The target is a CAAX prenyl protease 2/lysostaphin resistance protein A-like domain-containing protein from Desulfovibrionaceae, possibly just one domain of it.

Target sequence: MKGVWREIRESLDIGRFAGSFRDRWVWLAFLLGGIGLLFPSGGLPPLWRLAFAAMTEELAYRALLQRQLEQCVPGKWGLFTGGMLLTSALFALSHLPTHTPLMAALTFFPSLAFGALWTRHRSLWLCAAVHFWYNLLFFL

The site is largely helical. It runs from P45 through W48, R49, F52, T56, A60 and L64 to Q68, with V4 and W5 alongside. The binder, a 64-residue minibinder with two helices, lays its first helix along this surface.

Starting binder: SLNPPDFAGGQMAFVVKMVKIALTMSYGQAEKRLREARASGASEEKIQEIQDEMAQIVKDYKAL

Computed backbone of the complex, before any changes:
Amino acid sequence: MKGVWREIRESLDIGRFAGSFRDRWVWLAFLLGGIGLLFPSGGLPPLWRLAFAAMTEELAYRALLQRQLEQCVPGKWGLFTGGMLLTSALFALSHLPTHTPLMAALTFFPSLAFGALWTRHRSLWLCAAVHFWYNLLFFL
Amino acid sequence: SLNPPDFAGGQMAFVVKMVKIALTMSYGQAEKRLREARASGASEEKIQEIQDEMAQIVKDYKAL
């Protein structure tokens, strides 16, 4: 049974991140970030804030929350797990204080992309990189 | 408008809270495994292993 700290440490392995680029689902996830360009630009925040938010949010939601929920919530259907779906619902709900209800609900779908990549590769670098890319394109 | 001046501190507080939640859930899972191990007649070595895991989780939680 893998402890919290061991999971985090292993998810930071550069080999997992580099190796994940052999997976065409990773390239599709990055490509889908282009959907963000369809939204009106609100102005680009400092890039360090986007990077820090992406890393801390993926640490919290993938390496901590989704990891735990996948151990106790049953179900797997193709790319998705019950834990991933619940995590993504909670991710969306966490956006209500700072977003319109529509925009908060829409974050469910990026969360599914990050969650699917987590389940496939267990790489925090990958999940944070895709998350950063999505935020970057959304604000351009 | 942009995030408040203590943005990084807020994000780290959020992460610490999430670690505490994950440790709490891990403790509950280990407690369930301990009950199941005792019910199935597991060796004293196995029971001690689970108890050591639980003690480490408490130690980690208290260090936060």

All structures here are computed, so every effect on binding is a prediction, not a measurement.

What does V19T, which puts a hydroxyl in place of a methyl in the binder's first helix, do to the starting design?

Result: Predicted affinity is essentially unchanged. Valine touches target W5 and L64, while threonine keeps only W5. Binder D60 gains contact with W5, and binder A22 loses its side-on contact with target Q68. Their similar shapes may make the two residues interchangeable, and V19 stays.

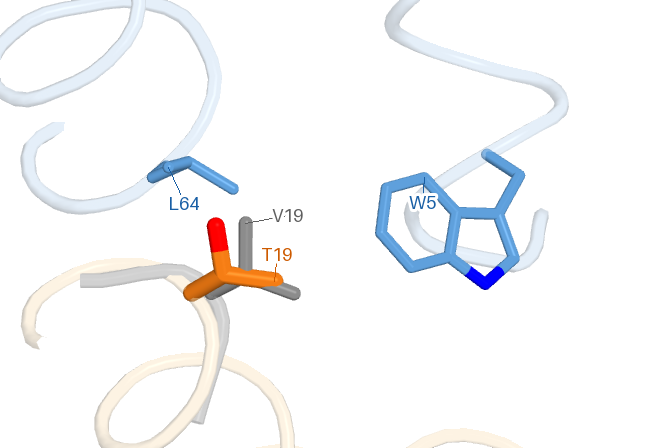
V19T beside target W5 and L64, with the old side chain gray, the new one orange and target residues blue. These views use one predicted model apiece and draw its polar contacts as dashes; a bond that most other predictions lack is treated as absent in the text.

What about P4S, in the binder's opening loop?

Result: The modelled interface improves. Proline only grazes target R49, whereas serine forms a backbone hydrogen bond to it. Binder L2 also reaches target L50 and F139, and binder Q29 gains a hydrogen bond to target Q68. Removing proline's rigid ring probably lets the loop settle against the target. P4S enters the working design.

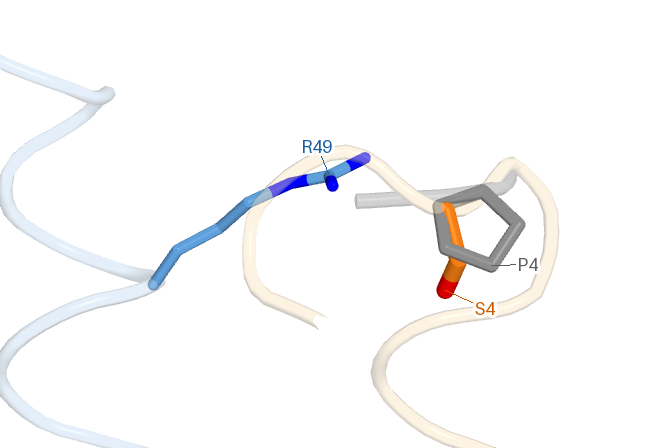
P4S next to target R49.

How does F14M, a flexible chain for an aromatic ring in the first helix, compare?

Result: Predicted affinity increases. Phenylalanine lies against target A60 and Y61; methionine contacts T56, E57 and A60. Binder Q11 adds a hydrogen bond to target E57, and binder M18 picks up Y61 and L64. The slimmer side chain may let its neighbors fit more closely. The working design now carries P4S+F14M.

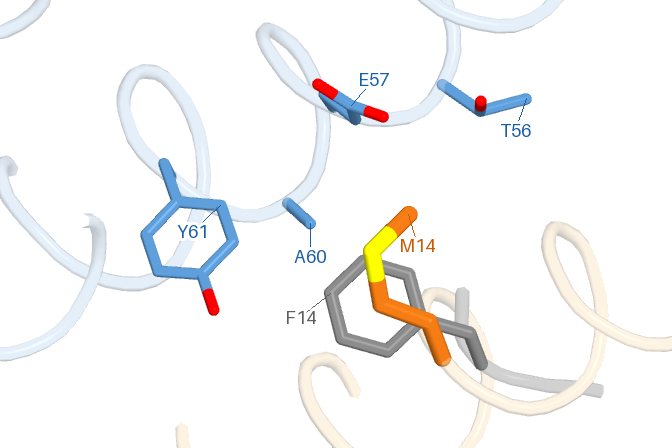
F14M among target T56, E57, A60 and Y61.

Does D52E, lengthening an acidic side chain in the second helix, matter?

Result: The mutant ranks about level and is not kept. Neither residue has a lasting contact with the target. The hydrogen bond from binder Q29 to target Q71 disappears, apparently at little cost.

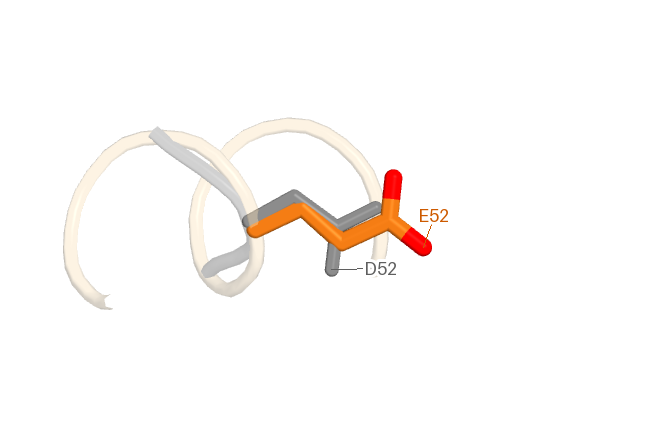
D52E, with no target residue near enough to draw.

What follows from F7Y, which adds a hydroxyl to a ring early in the first helix?

Result: The predicted effect is negative, so F7 stays. Phenylalanine nestles among target W48, R49, F52 and A53, but tyrosine retains only F52 and A53. Binder L2 also loses target L50. The hydroxyl may be hard to accommodate, displacing the ring.

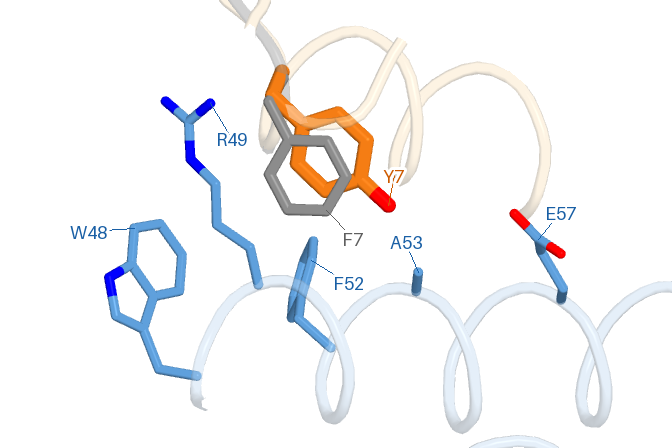
F7Y with target W48, R49, F52, A53 and E57.

Farther along that helix, how does M25F fare?

Result: It ranks lower and is dropped. Methionine touches target Q68, and phenylalanine adds Q71. However, binder S26 and Q29 lose their hydrogen bonds to Q68 and Q71 respectively, and binder A22 trades target L64 for V4. A rigid ring seems to disturb this polar end of the site.

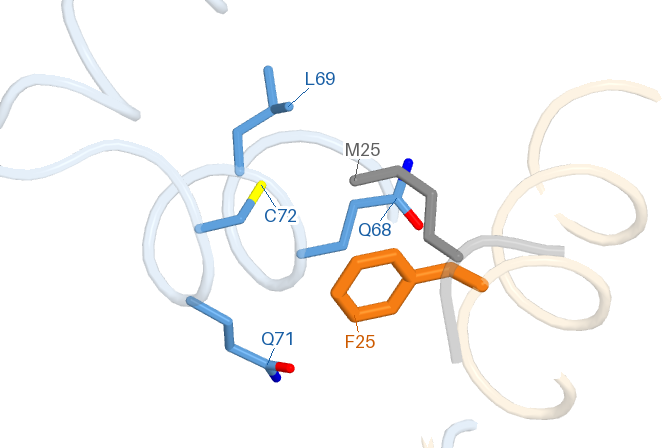
M25F near target Q68, L69, Q71 and C72.

What happens when V15A shortens a side chain in the middle of the helix?

Result: The modelled interface deteriorates, and V15 is retained. Valine rests on target T56 and L59; with alanine, the binder shifts and this position meets A60 instead. The Q29 hydrogen bond to target Q71 and binder D60's packing against target W5 are lost too. Valine's branches probably fill space that keeps the helix in register.

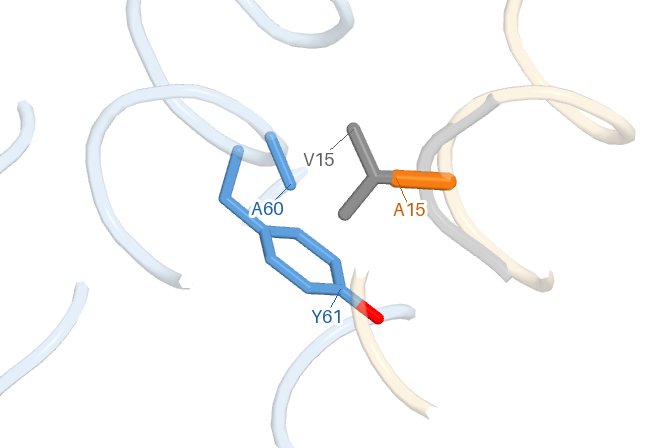
V15A with target A60 and Y61, the old binder superimposed on the new pose.

Back in the opening loop, what is the effect of L2M?

Result: Predicted affinity holds steady, and L2 remains. Both residues contact target P45, R49 and L50 and make a backbone hydrogen bond to R49. Methionine exchanges F139 for A53, suggesting that either hydrophobic shape can cover this patch.

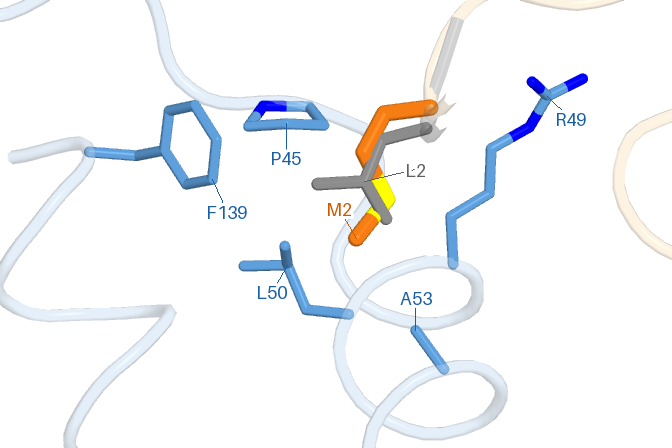
L2M amid target P45, R49, L50, A53 and F139.

How does the smaller, more polar ring of F7H compare?

Result: Predicted affinity decreases, and the change is discarded. Histidine only brushes target R49 and A53, giving up phenylalanine's contacts with W48 and F52. Binder N3 gains a backbone hydrogen bond to R49, while L2 stops resting against it. That new bond seems insufficient to replace the lost nonpolar contact.

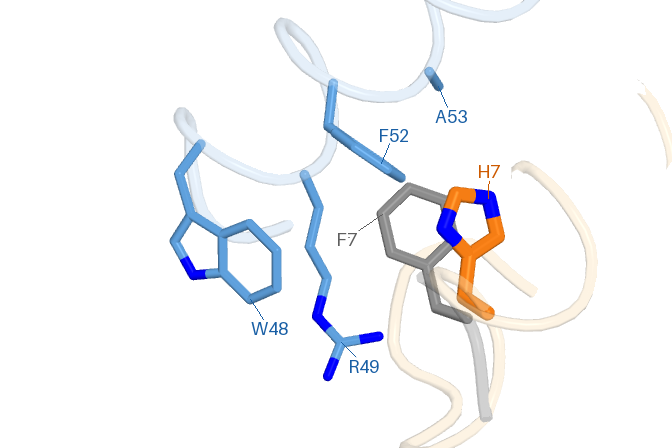
F7H beside target W48, R49, F52 and A53.

What does M18K do by bringing a positive charge into the first helix?

Result: The predicted effect is neutral, so M18 stays. Lysine touches the same target residues: A60, Y61, L64 and L65. Binder M25 gains target L69, and D60 loses its packing against W5. Lysine's hydrocarbon stem probably stands in for methionine while its charged tip reaches outward.

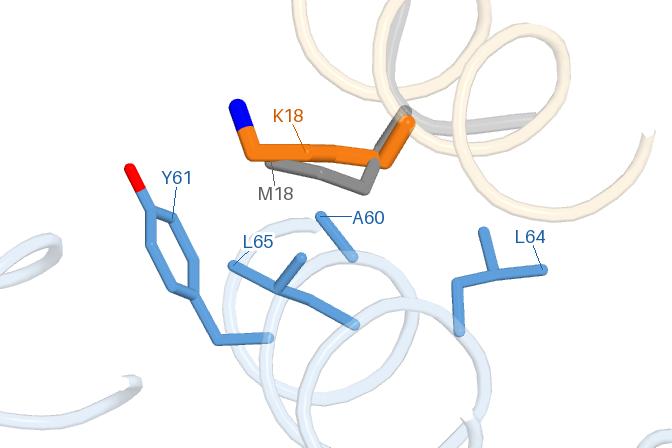
M18K with target A60, Y61, L64 and L65.

And Q11L, which swaps an amide for a hydrocarbon in the same helix?

Result: The mutant ranks lower and is set aside. Glutamine lies against target F52 and T56 and hydrogen-bonds to T56 and E57. Leucine cannot make those side-chain bonds, and the binder adopts another pose, with L11 against target Y61. Glutamine's polar contacts likely help to position the helix.

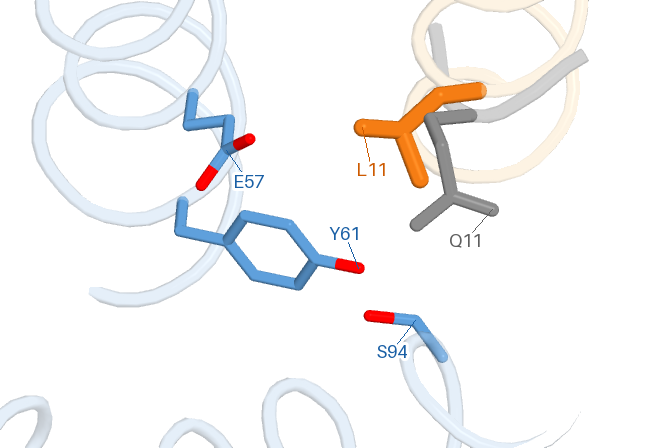
Q11L with target E57, Y61 and S94, the old binder overlaid on the new pose.

Late in the first helix, what comes of Q29R?

Result: The modelled interface is no better or worse, and Q29 is kept. Arginine preserves the hydrogen bond to target Q68 and still touches Q71, though without bonding to it. Binder S26 also loses its bond to Q68. This polar network appears to tolerate some rearrangement.

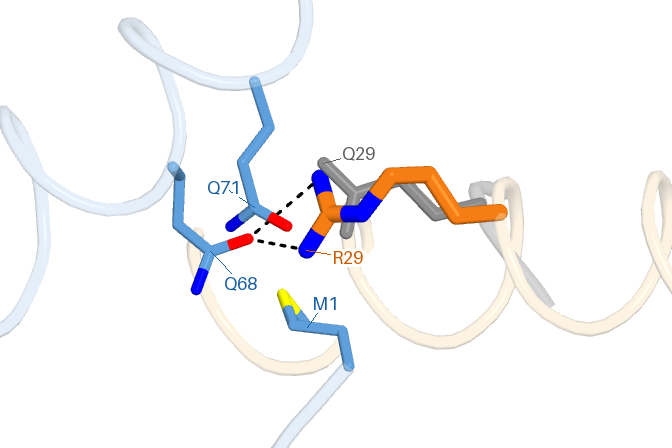
Q29R near target M1, Q68 and Q71.

How does M18W, introducing a large double ring, turn out?

Result: The predicted effect is negative, leaving M18 in place. Tryptophan meets the same target A60, Y61, L64 and L65, but binder Q11 loses its hydrogen bond to E57 and binder M14 loses A60. Since lysine is tolerated here, the likely problem is rigid bulk crowding the neighbors.

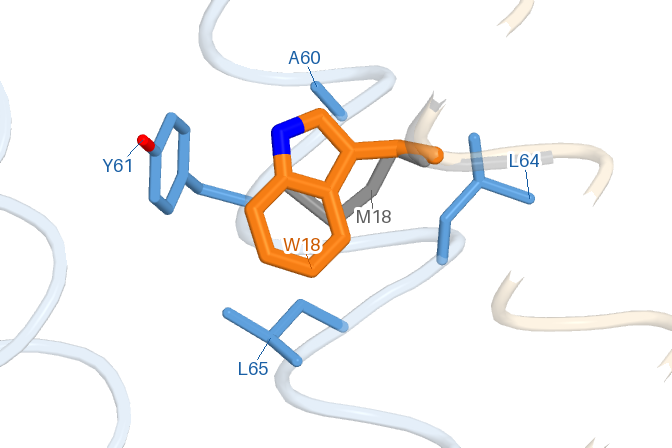
M18W against target A60, Y61, L64 and L65.

What about the branched side chain of M14L?

Result: It ranks about the same, and M14 stays. Leucine keeps target E57 and A60 and exchanges T56 for Y61. Taken with F14M, this suggests that the position prefers an aliphatic chain to a phenyl ring, with no special need for sulfur.

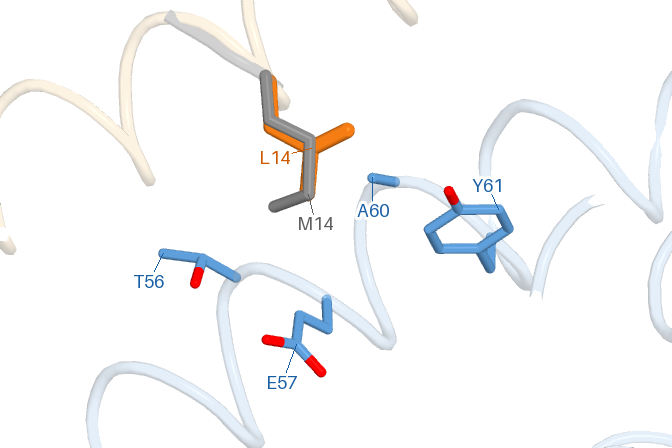
M14L among target T56, E57, A60 and Y61.

What does F7I, hydrophobic but not aromatic, produce?

Result: The modelled interface deteriorates, so phenylalanine remains. Isoleucine holds on to target W48 and R49 but misses F52 and A53, and the distant Q29 bond to Q71 is lost. Together with tyrosine and histidine, this suggests that both the shape and the nonpolar character of the phenyl ring matter.

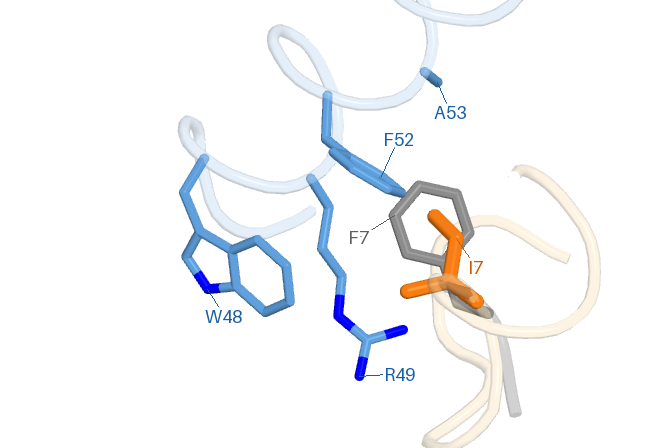
F7I with target W48, R49, F52 and A53.

How does A22K, a long charged side chain in the first helix, compare?

Result: Predicted affinity hardly moves, and A22 is retained. Lysine keeps alanine's contacts with target L64 and Q68, and adds V4, a salt bridge to E7 and a hydrogen bond to Q68. Binder M25 and D60 also gain contacts, with target L69 and V4 respectively. Yet the lysine sits near positively charged target R67, binder V19 loses W5 and L64, and Q29 loses its bond to Q71. Gains and losses plausibly cancel.

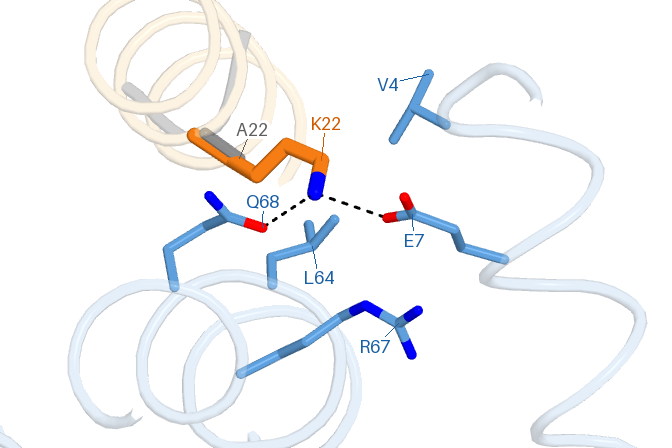
A22K surrounded by target V4, E7, L64, R67 and Q68.

The best design overall is P4S+F14M, which ranks far higher than the start and has a confidently predicted interface.

Final binder: SLNSPDFAGGQMAMVVKMVKIALTMSYGQAEKRLREARASGASEEKIQEIQDEMAQIVKDYKAL

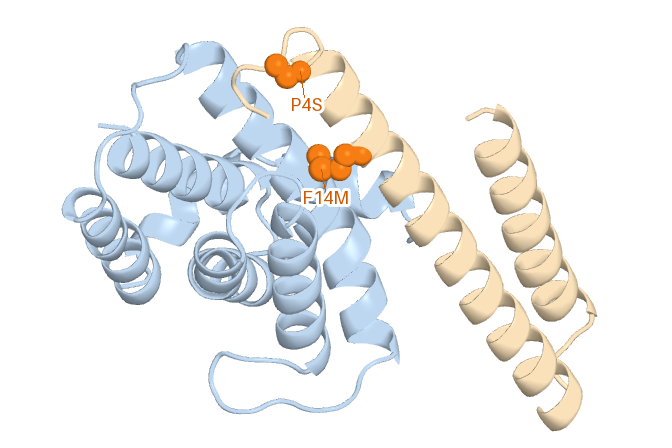
The whole final complex, with the target pale blue, the binder pale orange and side chains that differ from the start as orange spheres.

The predictions favor a binder that covers this site with well-fitted nonpolar side chains and a few directional polar contacts. The core is binder F7 among target W48, R49, F52 and A53, binder Q11 hydrogen-bonded to T56 and E57, and binder V15 against T56 and L59. Around it, the models prefer serine to proline at binder position 4, allowing a backbone bond to target R49, and accept leucine or methionine at positions 2 and 14. Position 18 suits a long, flexible chain over target A60, Y61, L64 and L65. Toward target Q68 and Q71, polar residues supply hydrogen bonds that can be rearranged at little predicted cost.

The changes to avoid, by these predictions, are replacing F7 with a polar ring or a branched chain, making Q11 hydrophobic, shrinking V15, and placing bulky aromatics at binder positions 14, 18 or 25. An added contact, even a salt bridge, need not raise predicted affinity when neighboring contacts are lost along the way.